Scientist: How does a small protein grip a surface that mixes greasy side chains, charged groups and bare glycine backbone? Covering the greasy parts releases water, but any polar group buried with them needs a new partner.

Our target is a bacterial thioesterase domain-containing protein: MDTPWPAMEGAHSPFISFIGGRLEEARPGYARISLRGVPALADAWGRMHAGAITAIMDSAVGAALGHLKVQRGRGTAPQATIAMDVSFVAPAASDDELVAEGRVVELDRNVAHGEAELRRRDGSLIARGSFVFVVGEGGRWPRPT

The starting minibinder has 94 residues: SKVYMYLVMSDDPDNMLYSLEFLMGFVKSMMKDLKKDDPEDLKTYEELKKLYEKLKKLYEKVKKNKDSMSEEEKKKVVEEIKELAKEVEEIFNR

A model of the two together, with the target as the first chain:
């Protein structure tokens, strides 16, 4: 049985909350997640782990899609990421403050395509990527786990 | 949860409005999935209708007072959004 997520400023996903992500803005087709780095997010070389970067980029697009689905009357339809393609163009320190901006490029019935950029607070680009989601059929809720 | 994942719990009035638009639309989507000739669905529909009206009332209040709310009023609105989101979540997970 699913339990309510713990309250954290701006972050509501268990995994995003766990790594310290915070949802700063979300509206139909756009979302922004900040990540305040902690030592646990370091890779073996002291850089922000590529997985943490990828996760908040994916979640930003996912939140953008969630709002878009609601706006289009499909709020209860499930979604899942099925493809991620991320390019890392500069390193980030594991304690950097990073911001992921996600946008939905297209939502076509059961498939959505989104893009995200991850930047330091000073605006310098760390990573960019594209994400593909399936959007399931709606129906009676809740859905079994 | 599907509801909490998309909510920004910030005292920025624009984010309050985005969150309320999300909750209102999510509730509308839930209502659309129900059959009015099913007694249990009819009961749930009426619960969602009342919840939608609470969300709409709060939405209009924030929209009207967007530029004039005190910091205390903003905190109260954020807490009201959290409580309404919890109500939506509880019905959704029934």
């Amino acid at each position: 049985m699913d339990t309510p997520w713990p309250a954290m400023e701006g972050a509501h996903s268990p995994f995003i909350s766990f790594i310290g992500g915070r949802l700063e803005e979300a509206r139909p087709g756009y979302a922004r997640i900040s990540l305040r780095g902690v030592p646990a997010l370091a890779d073996a070389w002291g850089r922000m782990h590529a997985g943490a970067i990828t996760a908040i980029m994916d979640s930003a697009v996912g939140a953008a899609l969630g709002h878009l689905k609601v706006q289009r009357g499909r709020g209860t339809a499930p979604q899942a990421t099925i493809a991620m393609d991320v390019s890392f163009v500069a390193p980030a320190a594991s304690d950097d403050e990073l911001v992921a901006e996600g946008r939905v490029v297209e939502l076509d019935r059961n498939v959505a395509h989104g893009e995200a950029e991850l930047r330091r607070r000073d605006g310098s680009l760390i990573a960019r990527g594209s994400f593909v989601f399936v959007v399931g059929e709606g129906g009676r809720w809740p859905r079994p786990t | 949860s599907k509801v909490y994942m998309y909510l920004v719990m910030s005292d920025d009035p624009d984010n309050m409005l985005y969150s309320l638009e999300f909750l209102m639309g999510f509730v509308k989507s839930m209502m659309k999935d129900l059959k009015k000739d099913d007694p249990e669905d009819l009961k749930t529909y009426e619960e969602l209708k009342k919840l939608y009206e609470k969300l709409k009332k709060l939405y209009e209040k924030v929209k009207k007072n967007k530029d004039s709310m005190s910091e205390e009023e903003k905190k109260k609105v954020v807490e009201e959004i959290k409580e309404l989101a919890k109500e939506v979540e509880e019905i959704f997970n029934r």

Colleague: The structures and the changes in binding all come from computation on modelled complexes, with nothing measured. The starting binder lays its opening loop along a target strand, runs its first helix past target His67 and Val70, and gathers several side chains around target Trp141.

Scientist: What do the binder mutations Val8→Ala and Phe26→Tyr do?

Colleague: They are predicted to be neutral and are not kept. In the opening loop, Ala8 still lies against target Leu23, Glu24 and Glu25. In the first helix, Tyr26 keeps an aromatic ring against target Val70 and Gly75. Preserving those contacts may be why little changes.

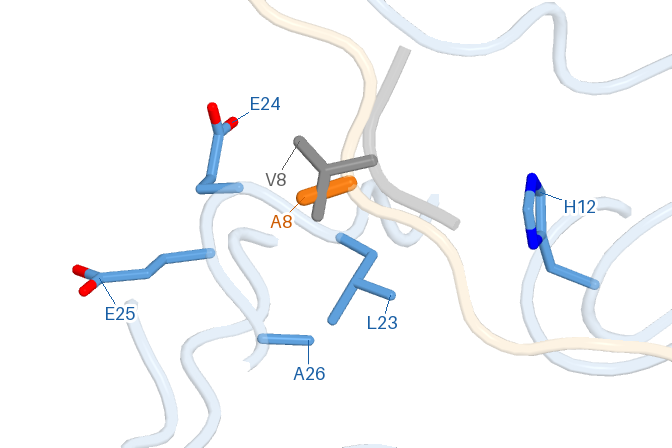
Val8→Ala near target Leu23, Glu24 and Glu25, with the old side chain gray, the new one orange and target residues blue. The close-ups each come from a single predicted structure, whose polar contacts are dashed; a bond that most other predictions lack is treated as absent in the text.

Scientist: And Leu34→Glu with Asp41→Tyr?

Colleague: Computed binding goes down sharply. Leu34, in the loop after the first helix, rested on target Trp141, while Asp41 in the second helix formed a salt bridge with target Arg140. The variant cannot be placed reliably. Putting a charge beside the indole ring or removing the arginine's partner could each be costly.

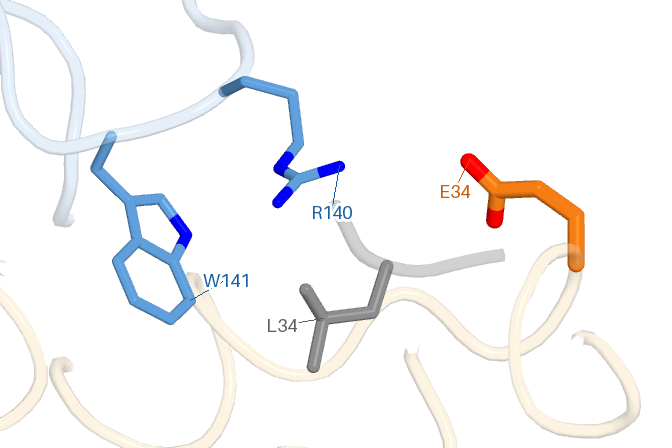
Leu34→Glu, overlaid on the earlier pose, near target Arg140 and Trp141.

Scientist: How about Phe22→Lys and Asp33→Ser, both in the first helix?

Colleague: The predicted effect is strongly negative, and the binder docks differently. Phe22 covered target His67 and Val70, whereas Lys22 pairs with target Asp58. Ser33 still meets target Trp141 but lacks the aspartate's hydrogen bond to target Thr76 and its contact with Gly139. The new salt bridge apparently does not repay those losses.

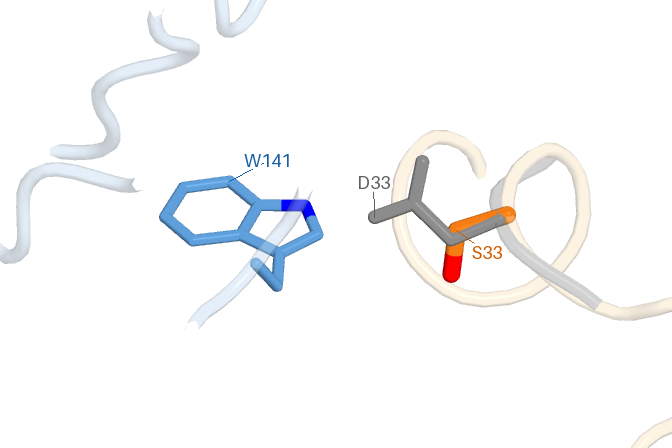
Asp33→Ser beside target Trp141, with the old binder overlaid on the new pose.

Scientist: What happens with Tyr6→Ser and Leu7→Gln in the opening loop?

Colleague: Computed binding stays about level, so the starting design stands. Tyr6 lay against target Ala63 and Gly66 and hydrogen-bonded to His67 and Gln79. Ser6 only grazes target His12 and Leu23, and Gln7 brushes Leu23 as the leucine did. The backbone hydrogen bond from binder Met30 to target Trp141 also disappears. The contacts do not explain why so much loss is tolerated.

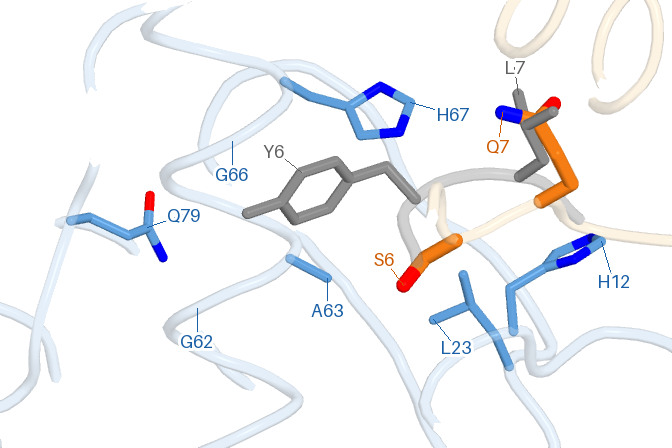
Tyr6→Ser and Leu7→Gln near target His12, Leu23, Ala63 and His67.

Scientist: What about Met5→Phe with Tyr18→Trp?

Colleague: That pair is predicted to impair binding severely. Met5 in the opening loop contacted target Ser13, and Tyr18 in the first helix leaned on target Arg27. The bulkier replacements may not fit, but with no dependable structure for the variant, that is a guess.

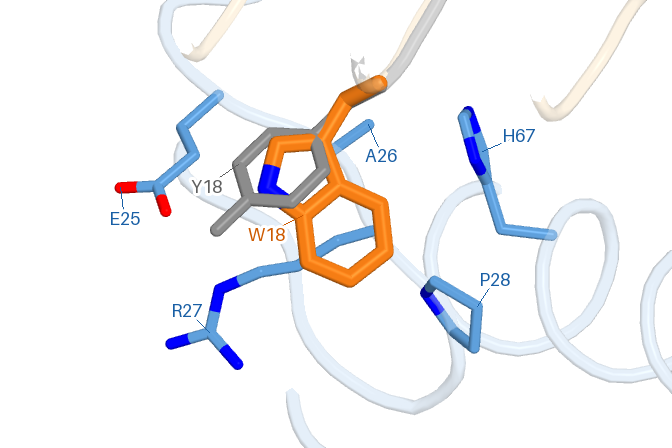
Tyr18→Trp, overlaid on the earlier pose, near target Glu25, Arg27 and Pro28.

Scientist: And Leu7→Ile together with Asp33→Tyr?

Colleague: This design is computed to be very unfavorable, and its placement is uncertain. Leu7 only skimmed target Leu23, but Asp33 sat among target Thr76, Gly139 and Trp141. A large ring there could cause crowding and break the hydrogen bond, though the isoleucine may contribute too.

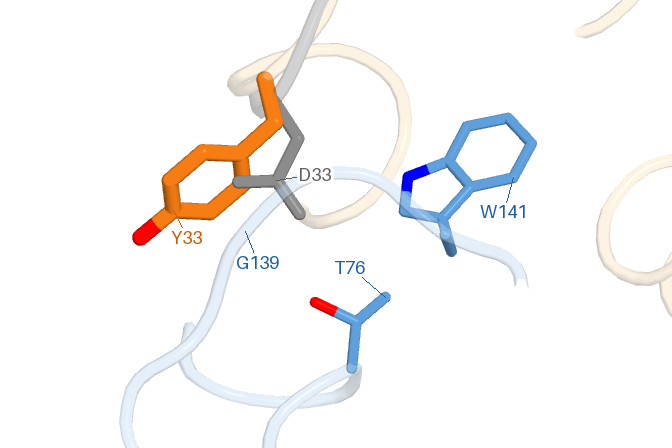
Asp33→Tyr, overlaid on the earlier pose, near target Thr76, Gly139 and Trp141.

Scientist: Suppose the mutations are Ser1→Asn and Asp33→Leu.

Colleague: Computed binding again goes far down, with no reliable docking. Ser1, at the chain's tip, had no lasting target contact, so suspicion falls on position 33. Leucine resembles aspartate in shape, but its side chain cannot hydrogen-bond to target Thr76. Together with the serine and tyrosine designs, this suggests that a short carboxylate suits the spot.

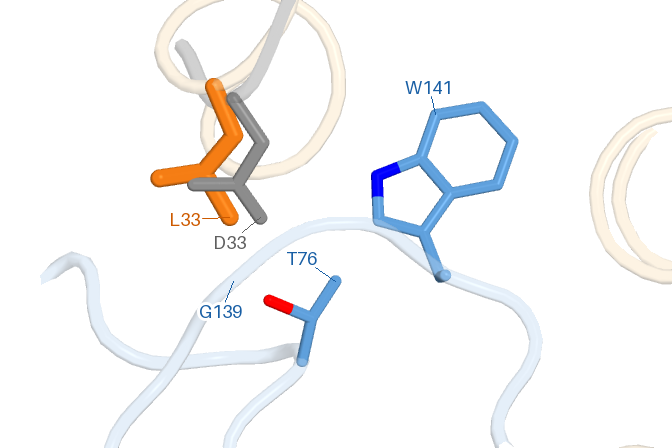
Asp33→Leu, overlaid on the earlier pose, near target Thr76, Gly139 and Trp141.

Scientist: What comes of Phe22→Met and Ile91→Leu?

Colleague: They are predicted to be highly deleterious. Phe22 offered a flat ring to target His67 and Val70, and Ile91 in the third helix touched target Trp141. The new contacts cannot be trusted. Both replacements remain hydrophobic, so shape seems to matter in at least one of these places.

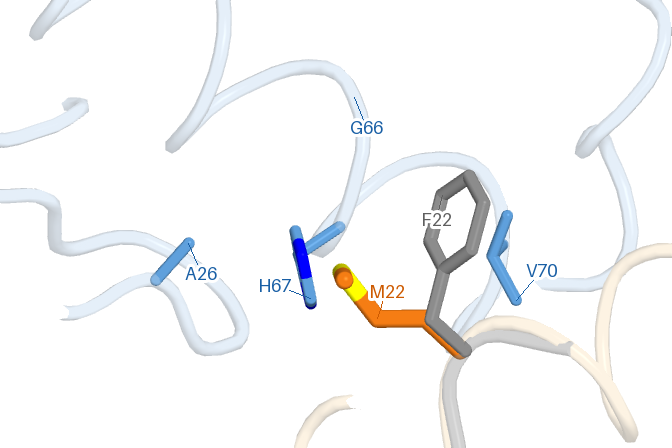
Phe22→Met, overlaid on the earlier pose, near target His67 and Val70.

Scientist: How does Tyr6→Pro with Ala85→Gly fare?

Colleague: It is predicted to improve binding and becomes the best design so far. Pro6 nestles against target Ala63 and His67, keeping the backbone hydrogen bond to His67 while giving up the tyrosine's contacts with Gly66 and Gln79. Proline restricts the backbone and might steady the loop. Position 85, in the third helix, has no persistent target contact either way, but its contribution cannot be separated. Both mutations carry forward.

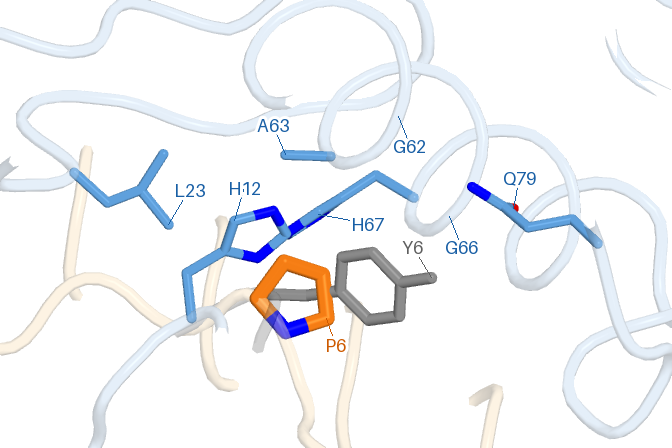
Tyr6→Pro near target Ala63, Gly66, His67 and Gln79.

Scientist: From there, what do Ile91→Leu and Arg94→Phe do?

Colleague: The predicted effect is large and negative, leaving no credible arrangement of the complex. Ile91 adjoined target Trp141, while the terminal Arg94 only brushed target Arg143 and Pro144. Leu91 has now appeared in two steep declines, hinting that isoleucine's branching matters, although neither design isolates it.

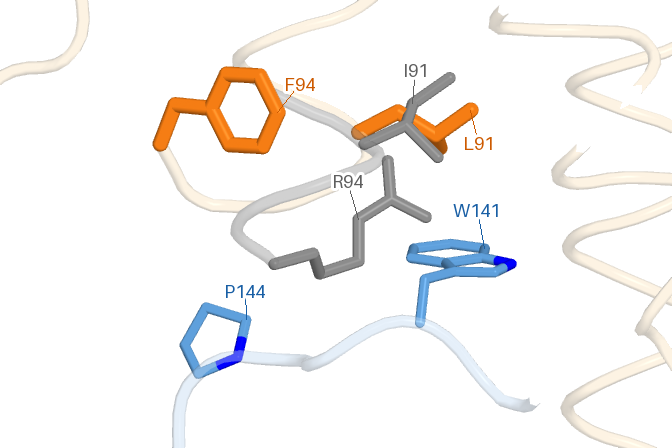
Arg94→Phe and Ile91→Leu, overlaid on the earlier pose, near target Trp141 and Pro144.

Scientist: And Pro6→Leu with Phe22→Trp?

Colleague: Computed binding goes down steeply. Leu6 keeps target Ala63 and reaches Gly10, Ala11, His12 and Leu23, but loses the proline's hold on His67. Trp22 still covers target His67 and Val70. Elsewhere, binder Asn15 and Met30 lose their hydrogen bonds to target Glu24 and Trp141, so the added bulk may shift the interface.

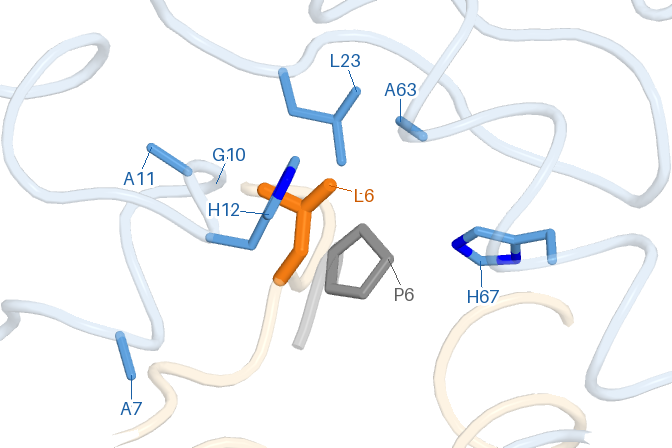
Pro6→Leu near target Ala11, His12, Leu23, Ala63 and His67.

Scientist: What about Phe26→Gln and Leu34→Pro?

Colleague: That combination is computed to be strongly unfavorable. Phe26 spanned target Val70, Gly75 and Thr76, and Leu34 flanked target Trp141. The variant's position is unresolved. Glutamine plausibly covers the valine poorly, and proline could distort the loop beside the tryptophan.

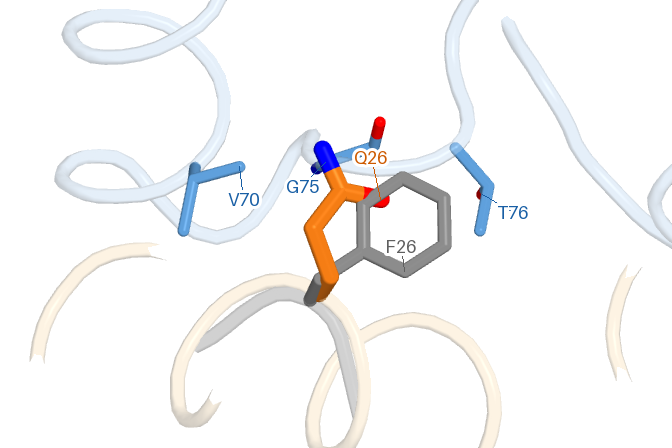
Phe26→Gln, overlaid on the earlier pose, near target Val70, Gly75 and Thr76.

Scientist: How do Phe22→Asp and Lys82→Glu turn out?

Colleague: They are predicted to impair binding. Asp22 stays against target His67 and Val70 and adds a hydrogen bond to His67, which may partly offset losing the ring. In the third helix, Lys82 lightly touched target Glu9, whereas Glu82 grazes target Ala7, perhaps repelled by the like charge. Binder Asn15 also loses its bond to target Glu24.

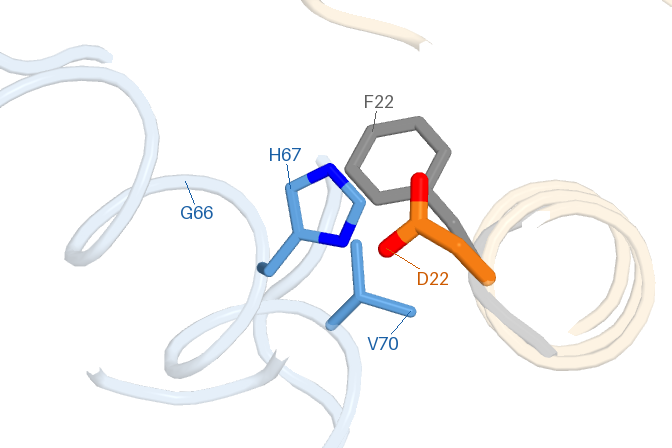
Phe22→Asp near target Gly66, His67 and Val70.

Scientist: What if Pro6→Tyr is combined with Phe92→Tyr?

Colleague: The predicted effect is neutral, so Pro6 and Phe92 stay. Tyr6 returns to target Ala63 and Gly66, keeping the backbone bond to His67. Nearby, binder Tyr4 trades target Pro14 for Ala11, and binder Met5 settles against target His12. In the third helix, Tyr92 retains target Trp141 and Pro142 but loses Thr76. This cautions against crediting proline alone for the earlier gain.

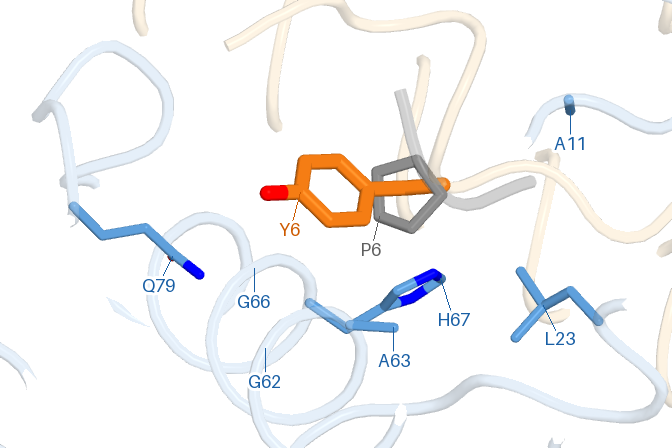
Pro6→Tyr near target Ala63, Gly66 and His67.

Scientist: And Met5→Leu with Asn15→Leu?

Colleague: Computed binding goes up, and both mutations join the best design so far. Asn15, in the first helix, hydrogen-bonded to the backbone of target Glu24, while Leu15 instead rests against target Glu25. Glutamate has a nonpolar stem, and covering it may be worth more than a hydrogen bond that competes with water. Position 5 only skims target Ala11 and His12 with either residue, so Leu15 is the likelier cause, though unproven.

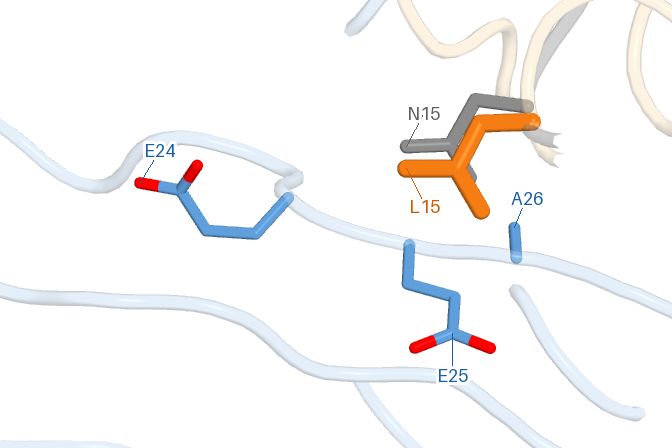
Asn15→Leu near target Glu24, Glu25 and Ala26.

Scientist: What follows from Leu7→Glu and Glu21→Asp?

Colleague: They are predicted to be very deleterious. Leu7 lightly touched target Gly10, Ala11 and Leu23, and Glu7 is similarly loose against His12 and Leu23. In the first helix, Asp21 loses the glutamate's faint contact with target Val70. Such small differences do not account for so large a decline.

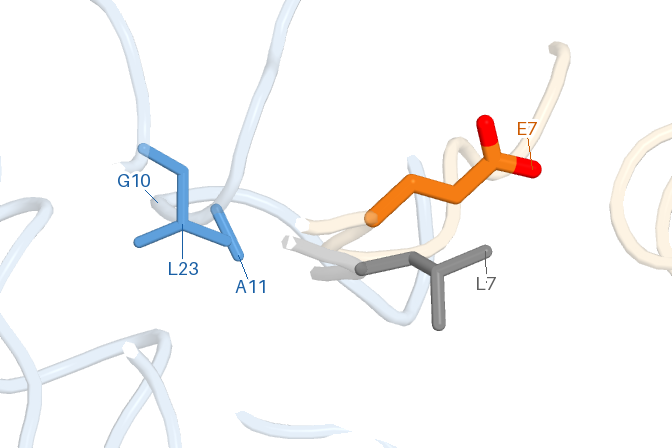
Leu7→Glu near target Gly10, Ala11 and Leu23.

Scientist: How about Met9→Asp with Glu90→Asp?

Colleague: Computed binding is essentially unchanged, and neither is kept. Met9 in the opening loop grazed target Glu9. Asp9 brings a like charge close to that glutamate but gains a backbone hydrogen bond to target Arg22, and the effects may cancel. Position 90, in the third helix, has no stable target contact before or after.

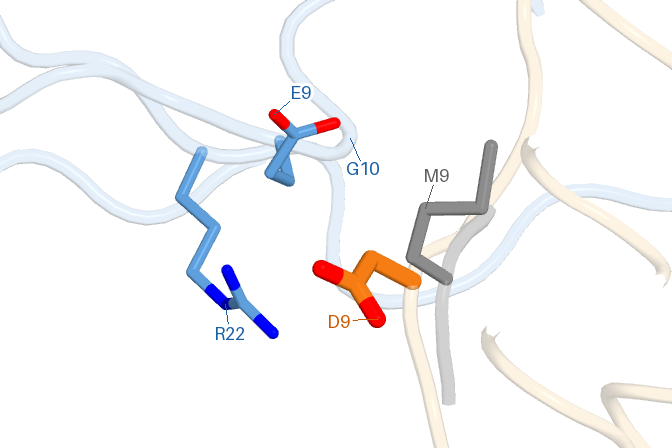
Met9→Asp near target Glu9, Gly10 and Arg22.

Scientist: What do Gly25→Val and Glu89→Ile give?

Colleague: A strongly negative predicted effect, with no well-defined complex. Gly25, in the first helix, just reached target Val70, while Glu89 in the third helix had no regular target partner. Glycine allows a close approach, which a branched valine might obstruct.

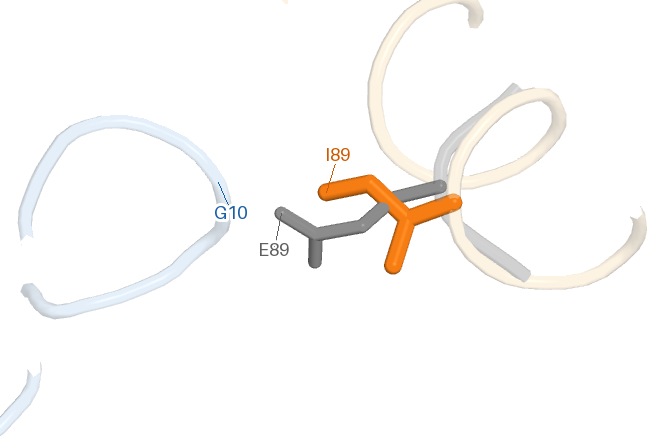
Glu89→Ile, overlaid on the earlier pose, with target Gly10.

Scientist: And Leu7→His with Phe26→Ile?

Colleague: These are predicted to impair binding greatly. His7 replaces the leucine's glancing contacts with a hydrogen bond between its backbone and that of target Ala11. Ile26 keeps target Val70 and Gly75 but no longer reaches Thr76. Binder Ile91 gains a backbone bond to target Trp141, while binder Pro6 stops pressing against target His67. The lost packing may outweigh the added hydrogen bonds.

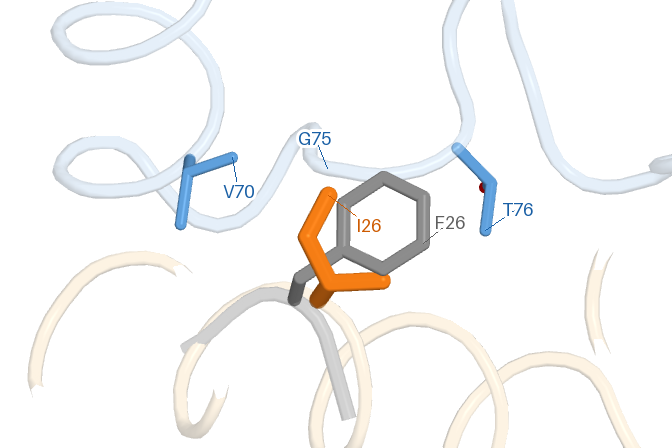
Phe26→Ile near target Val70, Gly75 and Thr76.

Scientist: Which design comes out best overall?

Colleague: The one carrying Met5→Leu, Tyr6→Pro, Asn15→Leu and Ala85→Gly. It is predicted to bind better than the start, and its interface is modelled with confidence.

Its sequence is: SKVYLPLVMSDDPDLMLYSLEFLMGFVKSMMKDLKKDDPEDLKTYEELKKLYEKLKKLYEKVKKNKDSMSEEEKKKVVEEIKELGKEVEEIFNR

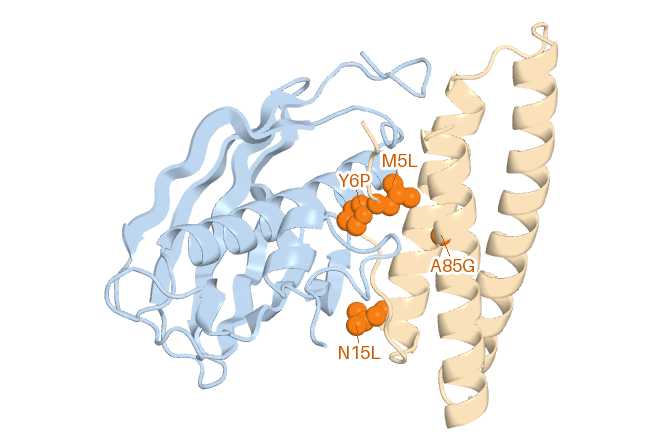
The whole final complex, with the target pale blue, the binder pale orange and side chains that differ from the start as orange spheres.

Scientist: So what does this target want from a binder?

Colleague: Because the mutations come in pairs, preferences at single positions are inferences. The predictions favor phenylalanine at binder position 22 against target His67 and Val70, and phenylalanine or tyrosine at 26 against Val70 and Gly75. Around target Trp141 they favor keeping a hydrophobic cradle of binder Met30, Leu34, Leu48, Ile91 and Phe92. Polar partners border these patches, with binder Asp33 meeting target Thr76, Asp41 meeting Arg140, and Lys82 meeting Glu9.

Along the target strand, they favor leucine at binder position 15 and a small nonpolar residue at 8. Position 6 accommodates proline or tyrosine, each with a backbone bond to target His67, and serine is tolerated in the starting design.

The predictions argue against replacing binder Phe22 or Asp33, removing the ring at 26, enlarging Gly25, putting glutamate or proline at 34, or swapping Ile91 for leucine. They tend to favor a close nonpolar fit over an extra hydrogen bond or salt bridge gained at its expense.